Shaping a nanobody against a PqqD family protein

An asparagine sits in a short loop between a strand and a helix of the target, a PqqD family protein from Bacteroidota. Its side-chain amide can both donate and accept hydrogen bonds, as can its backbone.

Target sequence, possibly one domain of the protein: MADLKSVPLQSPSVVTRKTGNEYILVPVTDNIADMNSVYTLNETGAFLWELIDGENNIEDMIEALIREYDIDEANATTDVFEFISEMHKYLIINE

Starting nanobody sequence: QVQLQESGGGLVMTGGSLRLSCAVSGRTISDLVMAWFRQAPGKEREFVSGMLANVGITYSADSVKDRFTISRDKTKNTVYLQMNSLKPEDTAVYYCAAKESAIQRRSTDEDDYDYWGQGTQVTVSS

Computed backbone of the complex, before any changes:
Amino acid sequence: MADLKSVPLQSPSVVTRKTGNEYILVPVTDNIADMNSVYTLNETGAFLWELIDGENNIEDMIEALIREYDIDEANATTDVFEFISEMHKYLIINE
Amino acid sequence: QVQLQESGGGLVMTGGSLRLSCAVSGRTISDLVMAWFRQAPGKEREFVSGMLANVGITYSADSVKDRFTISRDKTKNTVYLQMNSLKPEDTAVYYCAAKESAIQRRSTDEDDYDYWGQGTQVTVSS
């Protein structure tokens, strides 16, 4: 599905609410928030979410994760692809 | 590696209460979606109650939502299930389950959970 050159973009149908260190993504349809379908992000998820800006491709995200958390490339690749796959599944990002 | 250990099960009379505990090791519960499932003899395992543990958002099956409350203690890295007004149909082995994911959402599907405890027996007698 996703490849290294894909450039994801945060969906306009999802709004981000930050409370302290907590990231909550709330789906919005016709300006109505769906509080029954919210998503929350852990620290790693919030880091990756902020990289989804329409300019970073998947390879850029993998490199950023390696630098930030000092993990090997295989694990970083797996983590990013799993994150992107779930975000696509939930319709939270566009390509 | 995430490990889950349930406790607090036992025998209780109809109308009674029990509090189950799930001690979590290997990962902070703030990184996990936590849930309780149960399995009665001869039946499929079913969802009981769950929590997005980073923010404390909870959800429960309709059959128990007025009687069971899921909660957490971050300092003890433990999740609880307070069960009130127990009925014989609540008799089951209760399992704690967890999903480790950078993005968390409510899930009642047992196949979404990666880690499971050994279970604790709850028996509600007439």

All structures here, and all verdicts on whether binding rises, falls or holds, are computed rather than measured. Numbering runs sequentially along each chain, not by an antibody scheme. Each trial alters the binding loops (CDR1, CDR2 and CDR3) of the current lead, the best design so far.

Problem 1. Sort Q104Y into one of three bins: predicted stronger binder, weaker binder, or no change.

Solution. Weaker binder, as predicted. A CDR3 amide becomes an aromatic ring, but neither design docks reliably, so contacts cannot explain the result.

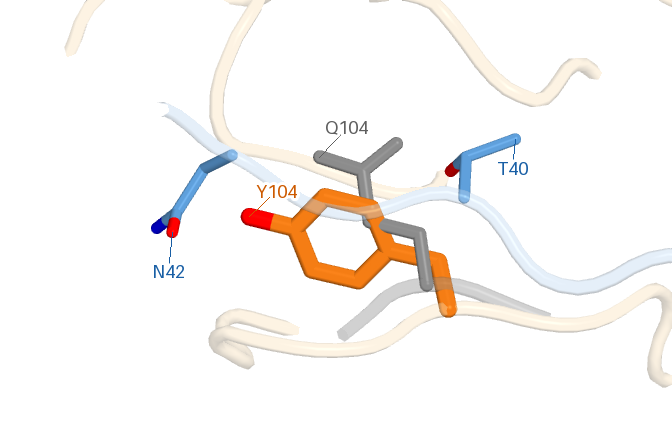
Q104Y near target T40 and N42, with the old side chain gray, the new one orange and target residues blue. Here and below, any dashes link polar atoms that lie close in one sampled model; some don't hold up in repeat predictions, and the text doesn't count them.

Problem 2. Does R105E leave modelled binding better or worse than the current lead's?

Solution. Worse. This reverses a CDR3 charge, but without a dependable pose the cause stays open.

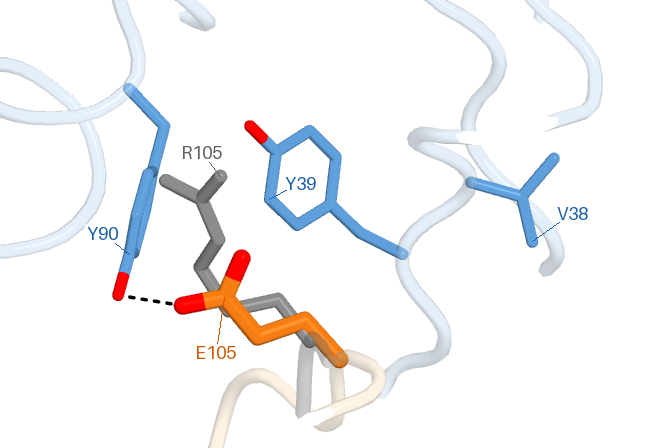
R105E with target V38, Y39 and Y90.

Problem 3. Is V55I/S101R/R105L predicted to strengthen or weaken binding?

Solution. Predicted to weaken it. A CDR2 side chain grows, and CDR3 gains one arginine while losing another. The binder's placement remains uncertain.

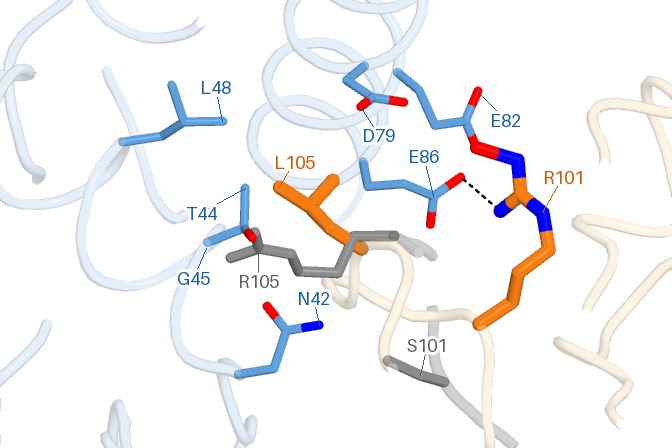
R105L and S101R near target N42, T44, D79 and E86, with the old binder laid onto the new pose.

Problem 4. Should N54L/V55P/S101N be avoided?

Solution. Yes, predicted binding drops. CDR2 takes a hydrophobic leucine and a backbone-restricting proline, and CDR3 an amide, but there is still no trustworthy interface to interpret. The starting design remains the current lead.

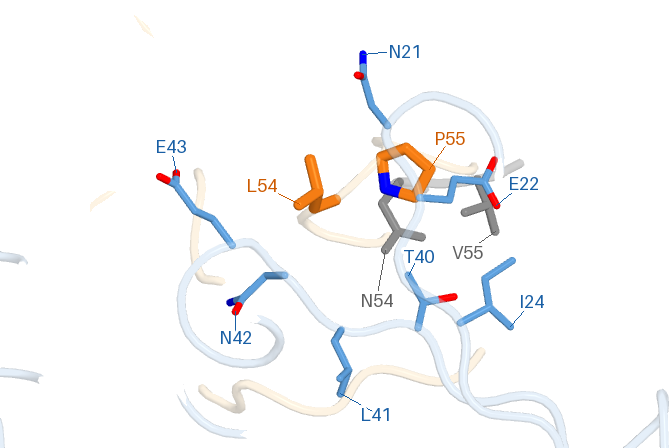
N54L and V55P with target N21, E22, T40 and N42.

Problem 5. Is N54K/I103L/R105K expected to make a better binder?

Solution. Yes, a far better one, and a well-defined pose appears. In CDR3, L103 nestles among target Y39, E86, M87, Y90 and I92, a largely hydrophobic patch suited to leucine. Binder K105 lies against target Y39 and Y90, whose rings can accommodate lysine's long carbon chain. In CDR2, K54 meets the target's loop asparagine, N42. No single substitution can take the credit, and all three pass into the current lead.

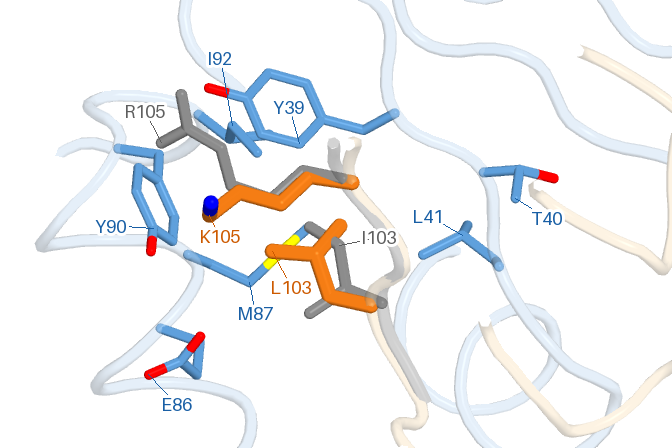
I103L and R105K with target Y39, E86, M87, Y90 and I92.

Problem 6. Which bin does the prediction give A102M: stronger binder, weaker binder, or no change?

Solution. Stronger binder. The CDR3 alanine makes a backbone-to-backbone hydrogen bond with target N42 and touches F83. Methionine keeps both and extends the packing to target N42, T44, G45 and D79. Its long, flexible side chain probably fills space that alanine leaves empty, outweighing the loss of a backbone hydrogen bond from binder S101 to target N42. A102M is carried forward.

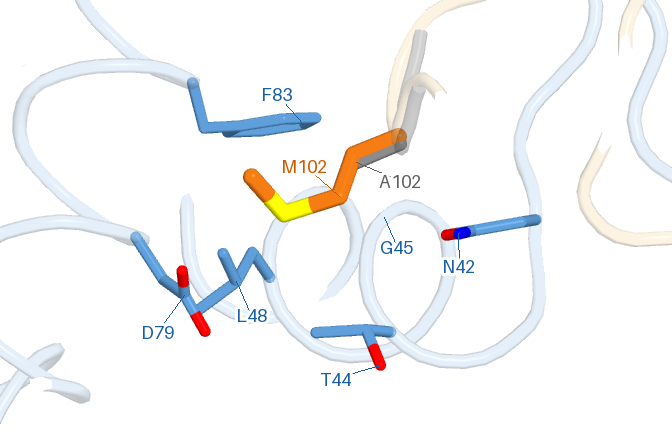
A102M with target N42, T44, G45, D79 and F83.

Problem 7. Tell me whether L103I leaves computed binding better or worse than the current lead's.

Solution. Neither; it looks about equal. Both isomers contact target Y39, L41, E86, M87 and Y90. Isoleucine trades target I92 for F83, while binder K54 gains packing against target N42. The patch seems to accept either branched shape, and the current lead keeps leucine.

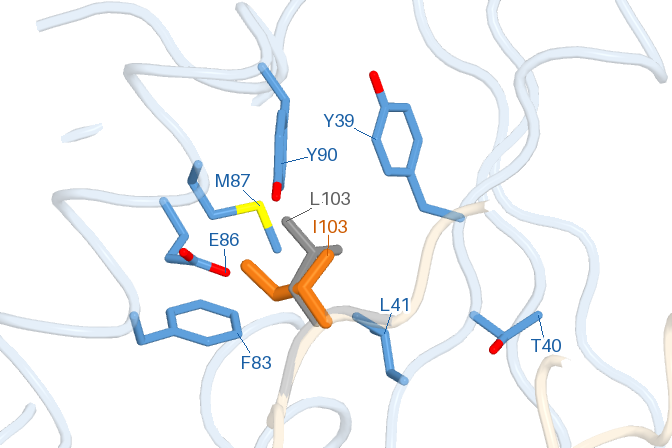
L103I with target Y39, L41, F83, M87 and Y90.

Problem 8. Is L103F predicted to strengthen or weaken binding?

Solution. Predicted to weaken it greatly. Phenylalanine retains all of leucine's neighbours and adds target F83, so lost contacts are not the explanation. The rigid ring may be too bulky to sit comfortably: touching more residues need not mean fitting better.

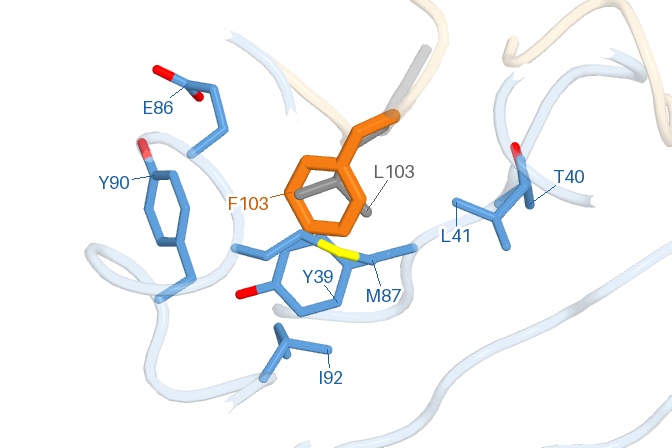
L103F with target Y39, L41, M87, Y90 and I92.

Problem 9. Should L52Q/V55Y/R106H be avoided?

Solution. Yes, predicted binding drops sharply, and the pose becomes unreliable. In the current lead, CDR2's V55 rests against target E22 and T40, while binder L52 grazes target V38 and T40, and binder R106 skims target M35 and N36. Tyrosine might crowd the valine's site, but the three effects cannot be separated.

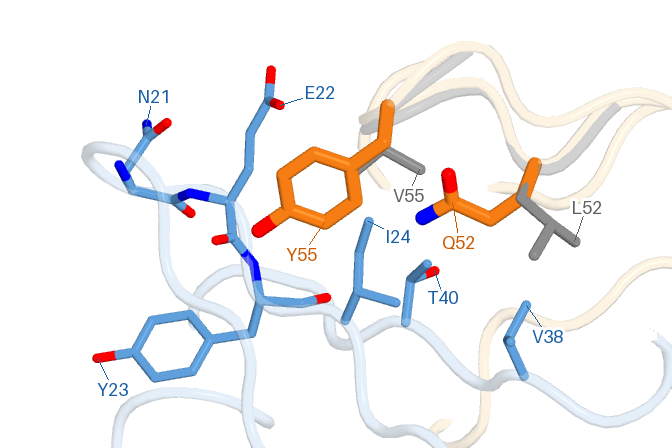
V55Y and L52Q laid onto the earlier design's pose, with target E22, I24, V38 and T40.

Problem 10. Does L103M make a better binder in the model?

Solution. No, a far worse one. Leucine's seat among target Y39, M87 and their neighbours gives way to no dependable pose. Methionine is hydrophobic too, so the patch appears to want the compact, branched shape that leucine and isoleucine share.

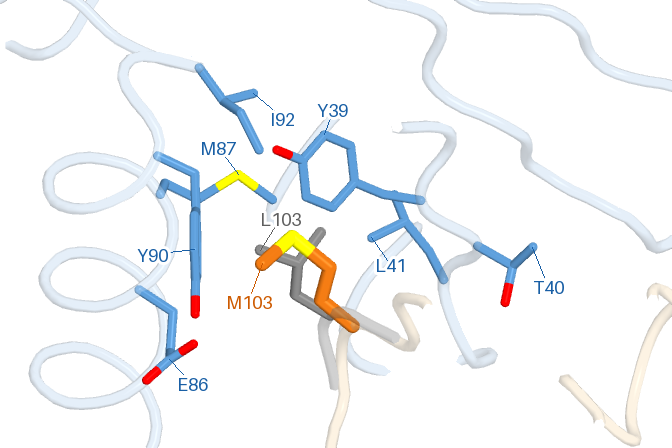
L103M with target Y39, L41, M87, Y90 and I92.

Problem 11. Sort I57M/S101G/L103D by predicted effect: stronger binder, weaker binder, or no change.

Solution. Much weaker binder, with no settled placement. Before the change, binder I57 only brushes target I24, V38 and T40, and binder S101 brushes target N42. Putting a charged aspartate into L103's hydrophobic surroundings is a plausible cause, though it is not tested alone.

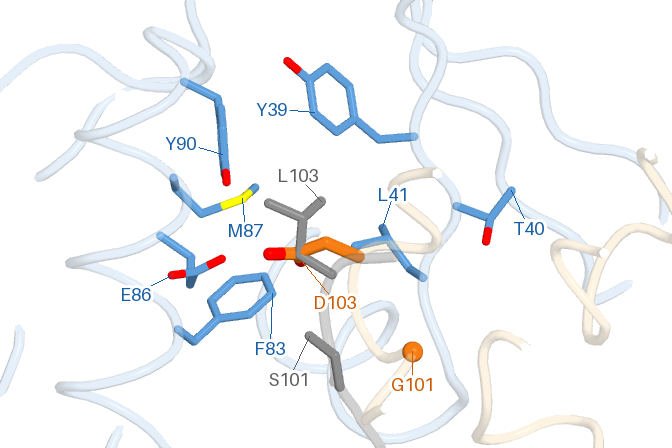
L103D and S101G laid onto the earlier design's pose, with target Y39, L41, F83, E86 and Y90.

Problem 12. Does D31H/L52H/I57V leave expected binding better or worse?

Solution. Far worse, and the docking turns uncertain. All three original residues make only glancing contact: D31 in CDR1 with target N42 and E43, and the CDR2 pair around target V38 and T40. Such light contacts do not explain so large a loss.

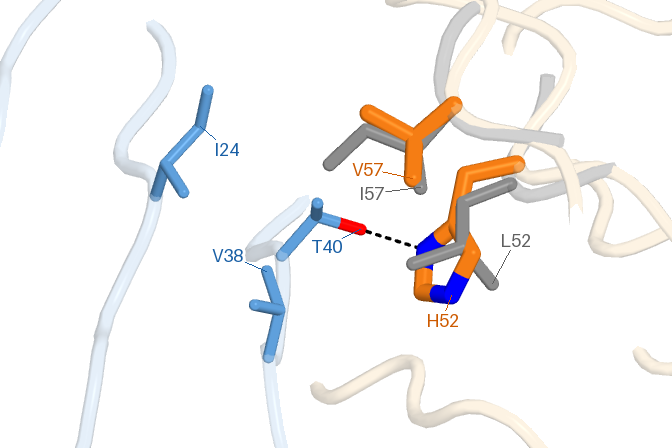
L52H and I57V with target I24, V38 and T40.

Problem 13. Is K54N/M102G/L103I predicted to strengthen or weaken binding?

Solution. Predicted to weaken it severely, leaving no reliable pose. L103I is neutral alone, so suspicion falls on the other two substitutions or on the combination. Glycine removes the methionine side chain that reaches target T44, G45 and D79, and it may loosen CDR3. Asparagine shortens a side chain that skirts target N21, E22 and L41.

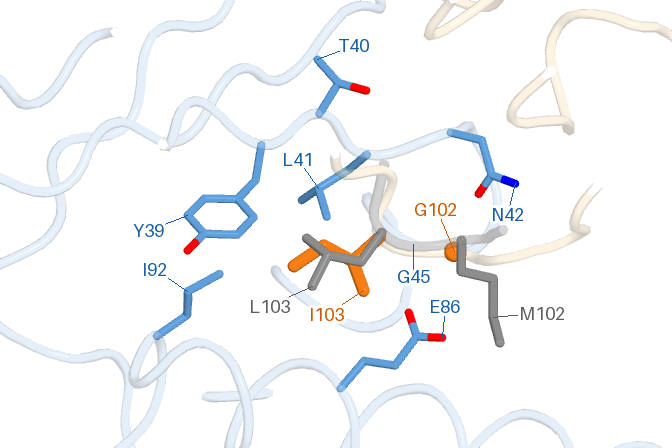
L103I and M102G with target Y39, L41, N42, G45 and E86.

Problem 14. Should L52K be avoided?

Solution. Yes, computed binding falls steeply, and the binder loses its clear placement. Leucine hardly reaches target V38 and T40, so direct contact explains little. It may instead support the shape of the binder's loops in a way that charged lysine cannot.

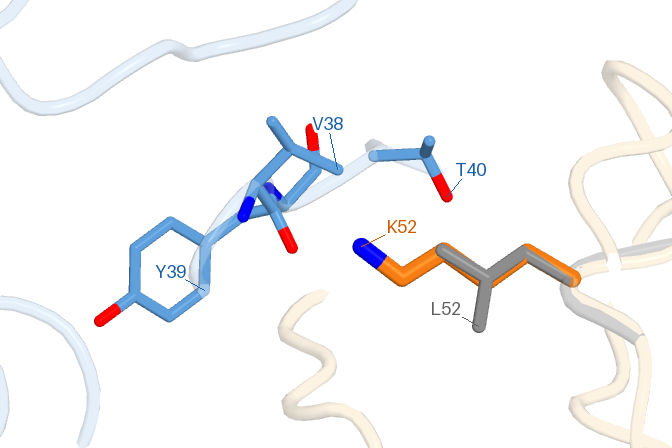
L52K laid onto the earlier design's pose, with target V38, Y39 and T40.

Problem 15. Is R106K expected to make a better binder?

Solution. Yes, it is. Both positively charged side chains merely skim target M35 and N36 from CDR3. The new contacts arise in CDR2, where K54 settles against target N42 and V55 against target I24, so the benefit may be indirect. R106K joins the current lead.

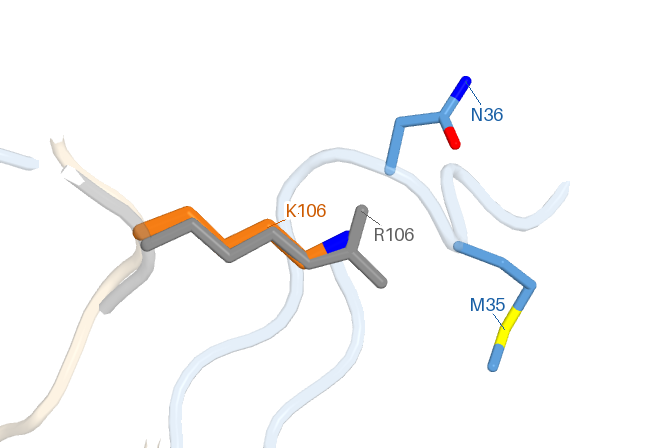
R106K with target M35 and N36.

Problem 16. Sort D31G into a bin: predicted stronger binder, weaker binder, or no change.

Solution. Weaker binder, by prediction. The CDR1 aspartate hydrogen-bonds to target N42 in the current lead, whereas glycine scarcely touches it. Binder K54 also loses its packing there. Binder S101 regains a backbone hydrogen bond to the same asparagine, apparently too little to compensate.

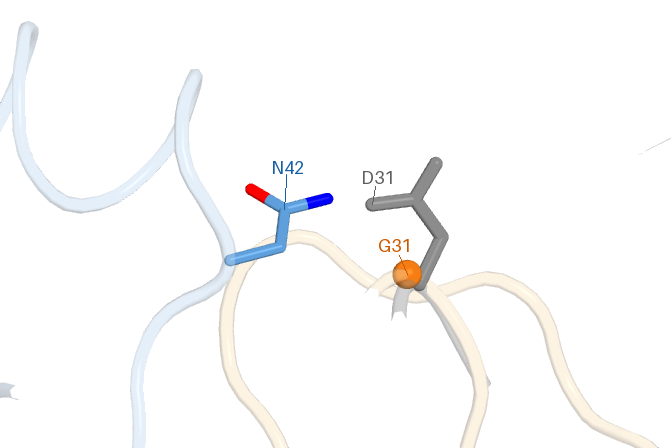
D31G with target N42.

Problem 17. Tell me whether L52Y leaves modelled binding better or worse.

Solution. Far worse. Locally, tyrosine looks attractive: it presses against target V38 and T40, which leucine only grazes, and hydrogen-bonds to the V38 backbone. However, binder D31 loses its hydrogen bond to target N42, binder K54 its packing there, and binder V55 its contact with target I24. The larger ring may win its own contacts by displacing the surrounding loops.

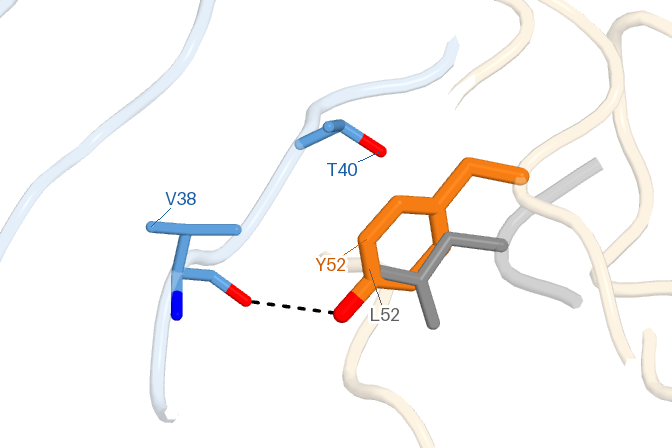
L52Y with target V38 and T40.

Problem 18. Is K106Q predicted to strengthen or weaken binding?

Solution. Predicted to weaken it greatly. Neutral glutamine gives up lysine's faint touch on target M35 and N36. The same contacts of binder D31, K54 and V55 vanish as with L52Y, although binder S101 gains a backbone hydrogen bond to target N42. Positive charge here may help orient the binder, with lysine fitting better than arginine.

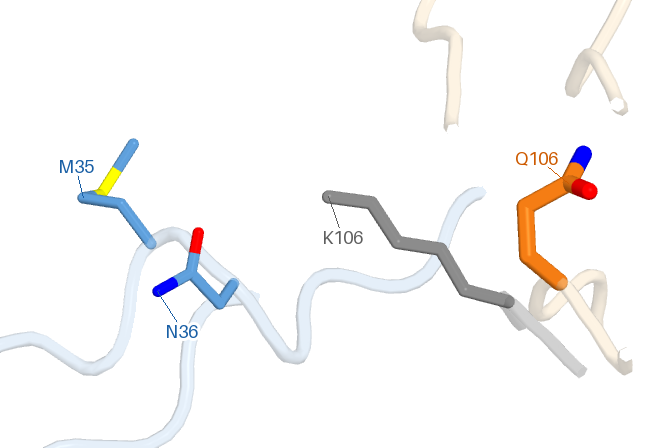
K106Q with target M35 and N36.

The best design overall carries N54K/A102M/I103L/R105K/R106K. It has a confidently modelled interface and is predicted to bind far better than the start.

Final sequence: QVQLQESGGGLVMTGGSLRLSCAVSGRTISDLVMAWFRQAPGKEREFVSGMLAKVGITYSADSVKDRFTISRDKTKNTVYLQMNSLKPEDTAVYYCAAKESMLQKKSTDEDDYDYWGQGTQVTVSS

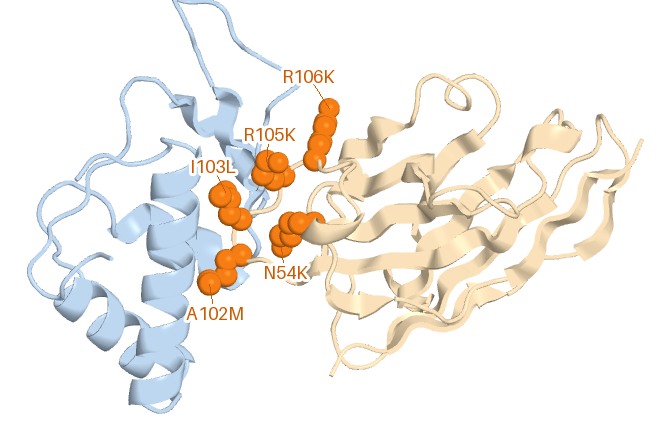
The final complex, with the target pale blue, the binder pale orange and side chains that differ from the start as orange spheres.

Against this target, the predictions favor a CDR3 that combines backbone pairing with well-fitted hydrophobic packing. Binder M102 and Q104 hydrogen-bond to the backbones of target N42 and T40, respectively. Position 102 benefits from methionine's reach toward the target's helices, position 103 prefers leucine or isoleucine, and K105 lays a long side chain against target Y39 and Y90.

Around that core, they favor a hydrogen-bonding aspartate at binder position 31 and a lysine at 54, both meeting target N42. The aliphatic V55 and I57 of CDR2 cover target I24. Binder L52 and K106 are worth keeping despite their slight contact.

The predictions argue against phenylalanine, methionine and probably charge at 103, lysine or tyrosine at 52, glycine at 31 and glutamine at 106. They also discourage gaining a local contact at the expense of those around target N42 and I24.